# Mutating a minibinder against a bacterial DjlA-like domain

This site posed a problem of mixed chemistry: a binder had to cover nonpolar side chains while accommodating acidic residues on one flank and basic ones on the other. The target was a bacterial co-chaperone DjlA N-terminal domain-containing protein, and the binder a three-helix design of 72 residues.

Target sequence: MNEQTSAIIRALVPVAWADGEFADKEREVLDALLDAYEATEEEKAALRDYAKEKRTLDDINLQDLSAADRRVLLQLAVLVSFADGEQHAAESKLLSELVTKLKIPADEAKSVMAEAEARAKKNLKLL

Starting binder: SEEAMKDAGSFKIYYYYIKRKFLRARKNGDREEERENREELRILAEAIVKYARQGGLFEDARKFKAIYRELQ

Computed backbone of the complex, before any changes:
């Protein structure tokens, strides 16, 4: 993985922890992301170690994330929220909090999320 | 196209998510879930080949074509 992708995926750990628990489902999705981006075993181990400690959205280091990186992070967070086939109200609220934390303008956030939701539904419809 | 490239990336994430389920079902001896997951993996691999080609991701297209054949 390149440094930019690594920073984005690292920021997903606080997102996965945001309700106070890092569930098996979210762990499985993060592992799948690492495989899809061809992470080395060393990179996987580092992310797992980072994920051992409870995180909040305040742990997202915005200085590591360009404006473009924050939009990619939001896209991936939406994708994760559909992992079990549906997005639930609690996940929708979390995504709104993430948009605020990332300082993404409301019109851009709406566009990014709509595109990501459409893509997630397209994936699920295939199955 | 750029959209096809994004679609291929998204399908790859789902592919690896289902692959973890598939391997767990096999390890646990859950033959019905293993069968269902195998079909899901086949569908995803075929979609990845299609969208990767359209998105210019030719290494991914080759890789998942081989995977698709193995899942037959």
């Amino acid at each position: 993985m390149n440094e930019q992708t690594s920073a984005i995926i690292r920021a997903l750990v606080p997102v996965a922890w945001a309700d106070g628990e890092f569930a098996d489902k979210e762990r499985e999705v993060l592992d799948a992301l690492l495989d899809a981006y061809e992470a080395t075993e060393e990179e996987k181990a580092a992310l797992r170690d980072y994920a051992k400690e409870k995180r909040t959205l305040d742990d997202i280091n915005l200085q590591d994330l360009s404006a473009a990186d924050r939009r990619v992070l939001l896209q991936l967070a939406v994708l994760v929220s559909f992992a079990d086939g549906e997005q639930h109200a609690a996940e929708s609220k979390l995504l709104s909090e993430l948009v605020t934390k990332l300082k993404i303008p409301a019109d851009e956030a709406k566009s990014v999320m709509a595109e990501a939701e459409a893509r997630a539904k397209k994936n699920l419809k295939l199955l | 196209s750029e959209e096809a490239m994004k679609d291929a990336g998204s399908f790859k994430i789902y592919y690896y998510y289902i692959k973890r389920k598939f391997l767990r079902a096999r390890k646990n001896g859950d033959r019905e879930e293993e069968r269902e997951n195998r079909e899901e993996l086949r569908i995803l691999a075929e979609a990845i080949v299609k969208y990767a080609r359209q998105g210019g991701l030719f290494e991914d297209a080759r890789k998942f074509k081989a995977i698709y054949r193995e899942l037959q």

All structures and effects described here came from a prediction model, and real binding may differ. Each variant was made from the template, the best design up to that point, and mutations always refer to the binder.

## Y14K

Y14K was predicted to be harmless but no improvement, so the template stayed. On helix 1, the tyrosine had rested against target L79 and N123, whereas lysine reached target L127. The salt bridge from binder R20 to target E28 also disappeared, and the contacts did not explain why these losses were tolerated.

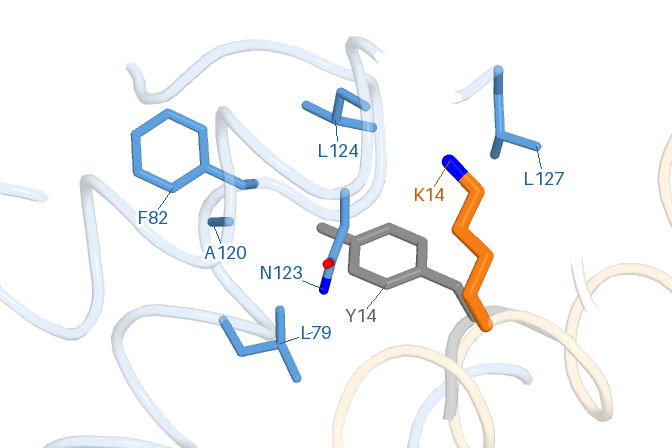
Y14K, with the old side chain gray, the new one orange and target residues, including L79, N123 and L127, blue. Each close-up shows one of several predicted models, with close polar atoms joined by dashes; some don't hold up in repeat predictions, and the text doesn't count them.

## Y51D

Computed binding went down sharply with Y51D. This helix 2 tyrosine had hydrogen-bonded to target K122. An aspartate might seem a natural partner for lysine, but the model could no longer place the binder reliably, leaving the cause uncertain.

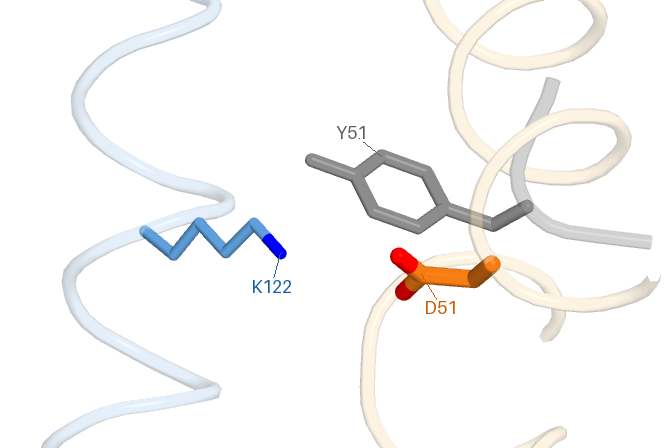
Y51D beside target K122.

## D7N

D7N was predicted to be very harmful. The aspartate on helix 1 had formed salt bridges with target R119 and K122, while asparagine only grazed R119. Since the two side chains are nearly the same size, the missing charge was the likely cause.

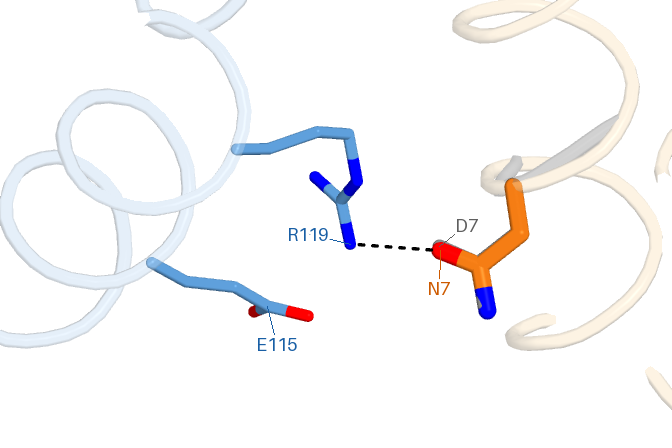
D7N near target E115 and R119, with the old binder superimposed on the new pose.

## S10D

With S10D, computed binding went down. The helix 1 serine had lain against target R119 and hydrogen-bonded to target N123. Aspartate gave up that bond and paired with R119, while binder E3 and D7 lost their bridges to it. The added acid seemed to compete for an arginine already engaged.

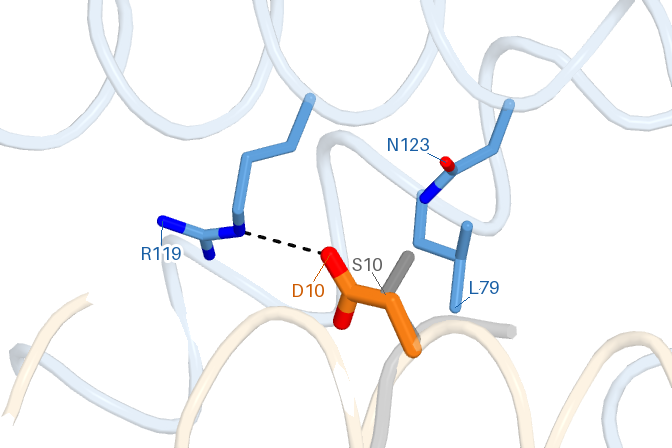
S10D with target L79, R119 and N123.

## R20K

R20K left computed binding about level and was not kept. Farther along helix 1, arginine had bridged target E28 and D31. Lysine retained the D31 bridge and still touched E28, a conservative exchange beside this acidic patch.

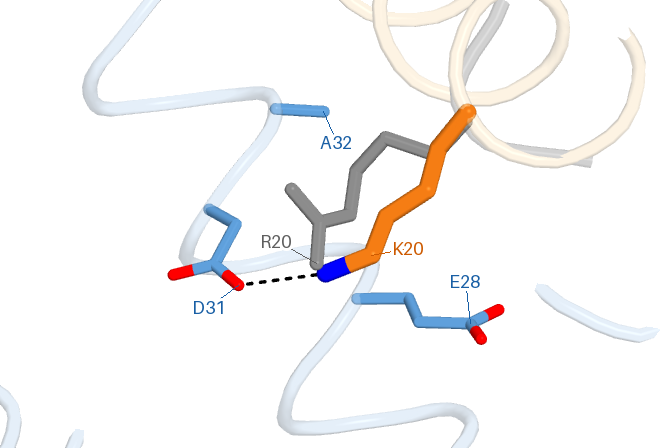
R20K facing target E28, D31 and A32.

## F11Q

The mutation F11Q was predicted to be harmful. From helix 1, the phenylalanine had leaned on target N123 and L126, and glutamine scarcely reached either. A flexible polar chain was probably a poor replacement for that packing.

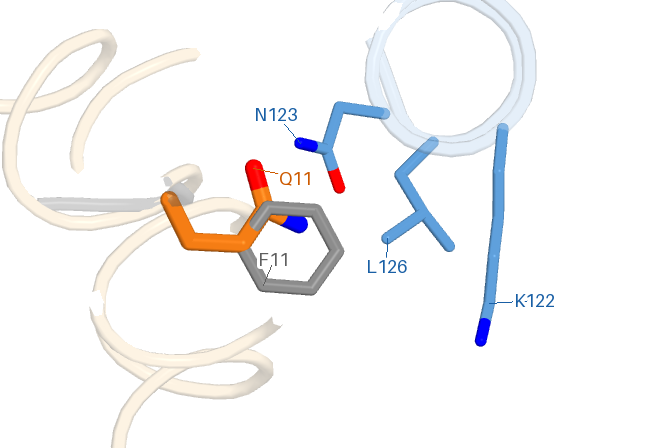
F11Q beside target K122, N123 and L126.

## F11L

Computed binding went up with F11L, which became the template. Leucine kept the contacts with target N123 and L126, although binder Y51 lost its hydrogen bond to target K122. A smaller nonpolar group may have fitted more comfortably. The result also suggested that Y51D had cost more than a hydrogen bond.

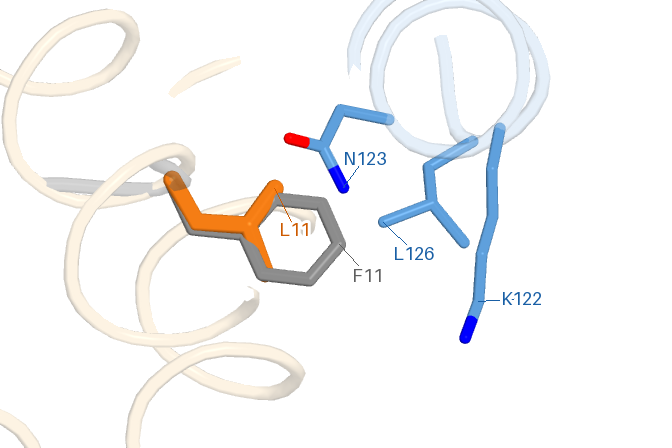
F11L beside target K122, N123 and L126.

## F58T

F58T was predicted to be harmless, with no gain to carry forward. Neither side chain at this helix 3 position made lasting contact with the target.

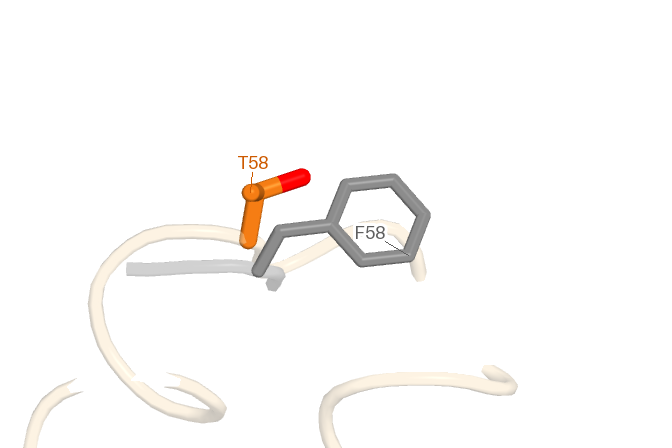
F58T, with no target residue near enough to show.

## E46K

The charge reversal E46K hardly moved computed binding, and the template was unchanged. Neither residue engaged the target steadily from this spot on helix 2. Elsewhere, binder Y17 lost contact with target A83 at no evident cost.

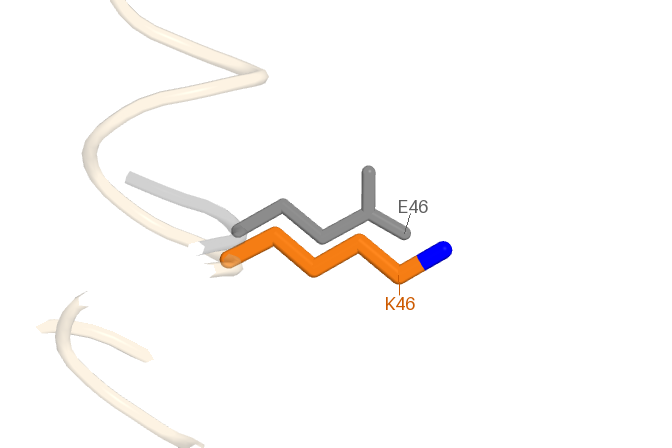
E46K, with no target residue close by.

## Y16I

Y16I sent computed binding far down. Isoleucine touched the same target residues as the helix 1 tyrosine had, A32, D35 and A36, so the contacts alone offered no explanation. Perhaps the broad ring covered that shallow surface better than a short, branched chain could.

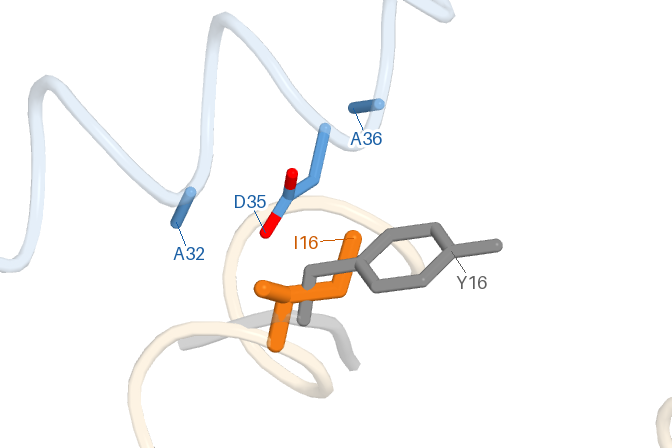
Y16I against target A32, D35 and A36.

## D7H

D7H was predicted to be severely harmful. Histidine touched target K122 and hydrogen-bonded to target N123, but the salt bridges to target R119 and K122 were gone, as was the one from binder K6 to target E115. Together with D7N, this pointed to a need for negative charge here.

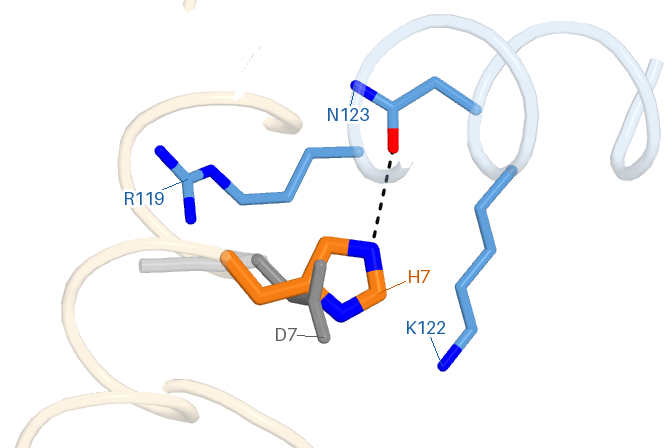
D7H among target R119, K122 and N123.

## E3Y

Computed binding fell steeply with E3Y. Near the start of helix 1, glutamate had paired with target R119 despite the like charge of target E115 nearby. Tyrosine found no stable partner, and binder K6 and D7 lost their bridges to target E115 and K122, respectively. The glutamate may have steadied the whole charged network.

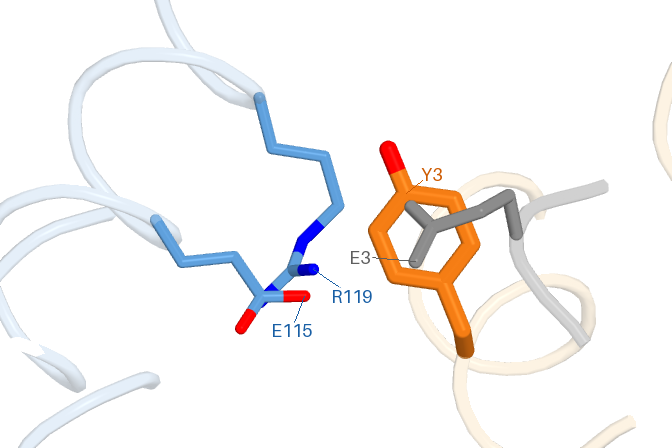
E3Y near target E115 and R119.

## L11T

L11T was predicted to be harmless, and leucine remained in the template. Threonine traded packing against target N123 and L126 for a hydrogen bond to N123, while binder L44 picked up L126. That compensation may explain why this compact polar residue was tolerated where glutamine was not.

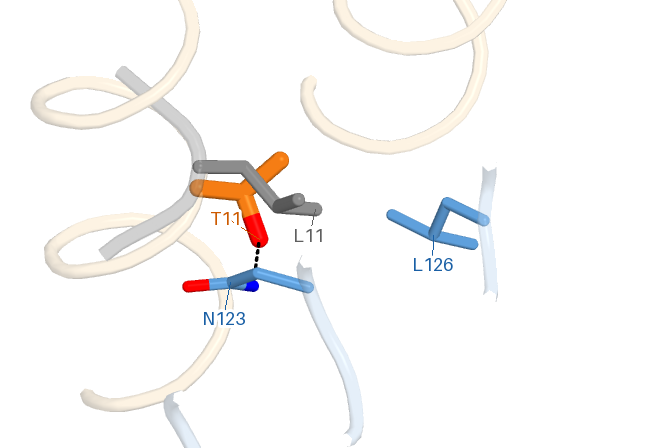
L11T with target N123 and L126.

## Y14W + R20A + E40K

Together, Y14W + R20A + E40K were predicted to be helpful, and all three entered the template. Tryptophan kept the tyrosine's contacts with target L79, N123 and L124 and added F82. Alanine gave up the salt bridges to target E28 and D31. On helix 2, lysine lay against target L127 as glutamate had. This variant alone could not show which mutation mattered.

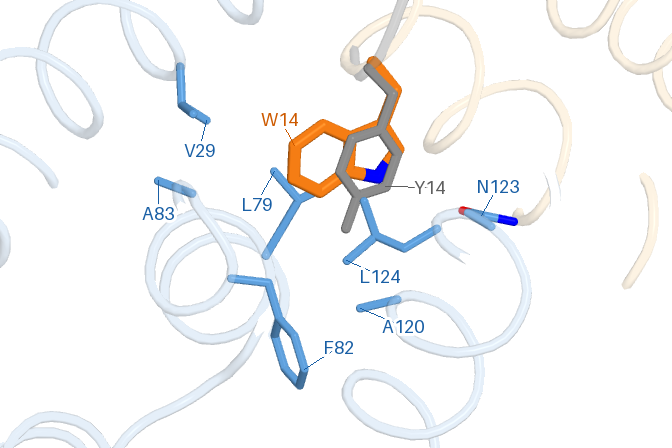
Y14W among target L79, F82, N123 and L124.

## K6M + L11A + Y16I

With K6M + L11A + Y16I, computed binding went down heavily. In the template, binder K6 had bridged to target E115, L11 had touched target N123, and Y16 had covered target A32, D35 and A36. The variant gave no dependable pose to compare. Y16I was a suspect, given its effect alone, but the other two could have contributed.

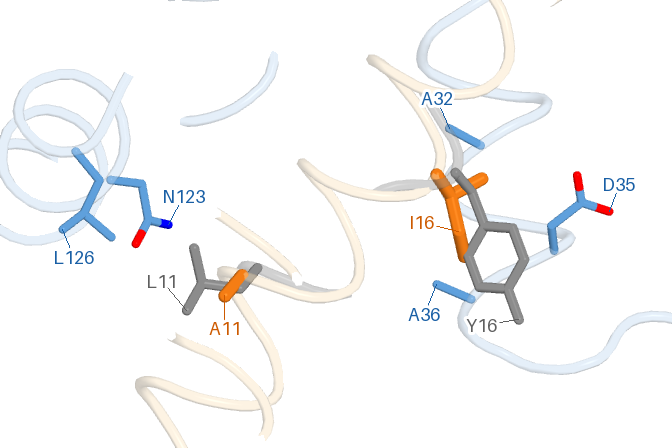
Y16I and L11A with target A32, D35, A36, N123 and L126.

## I13M + W14F + L44V

The combination I13M + W14F + L44V was predicted to be very harmful. On helix 1, methionine kept target L33 and L79 but lost A32, while phenylalanine left target L79 and F82 and reached L127. On helix 2, the shorter valine only brushed target L127, where leucine had packed. Every residue stayed hydrophobic, so shape was probably at fault, though no single mutation could be blamed.

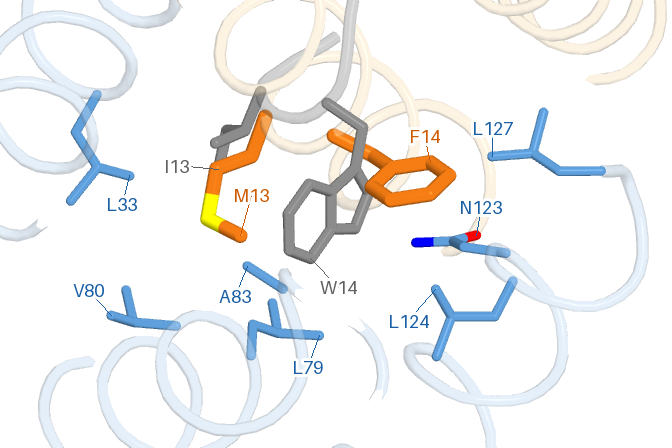
I13M and W14F near target L33, L79, N123, L124 and L127.

## W14Y

Computed binding went up with W14Y, making this variant the template. The restored tyrosine let go of target F82, kept L79, N123 and L124, and added A83 and A120. It also hydrogen-bonded to the backbone of target L79, while binder D7 and K12 gained hydrogen bonds to target N123 and A36, respectively. The slimmer ring and its hydroxyl may have seated the helix better. The earlier gain therefore seemed to belong to R20A, E40K or both.

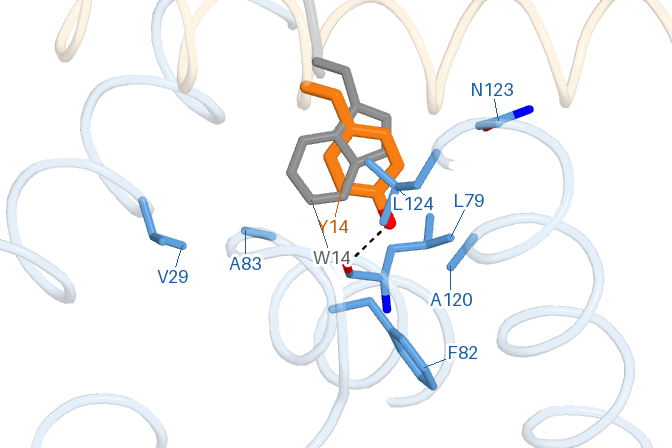
W14Y among target L79, F82, A83, A120, N123 and L124.

## F11L + R20A + E40K

The best design carried F11L + R20A + E40K, and its computed binding was far above that of the start, with a confidently predicted interface.

Final binder: SEEAMKDAGSLKIYYYYIKAKFLRARKNGDREEERENREKLRILAEAIVKYARQGGLFEDARKFKAIYRELQ

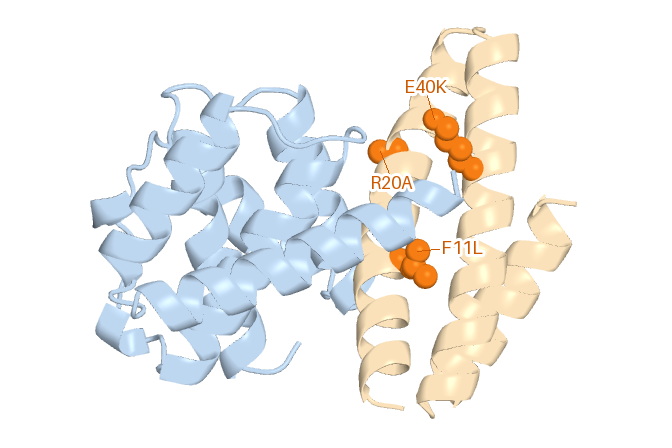
The final complex, with the target pale blue, the binder pale orange and side chains that differ from the start as orange spheres.

The predictions favored an interface carried by binder helix 1, with acids at positions 3 and 7 facing the basic patch of target R119 and K122. Replacing either with a neutral residue was costly, yet at position 10 serine did better than another acid. Position 11 suited compact leucine or threonine more than phenylalanine or glutamine. At position 14, tyrosine was preferred to tryptophan against target L79, although lysine had been tolerated in the starting design.

The salt bridges from binder position 20 were dispensable, at least alongside K40, and positions 46 and 58 accepted the mutations tried. The predictions argued against swapping binder Y16 for isoleucine or Y51 for aspartate, and against reshaping positions 13, 14 and 44 together. Overall they favored an intact charge network around target R119, with tyrosines and well-fitted aliphatic side chains covering the nonpolar surface beside it.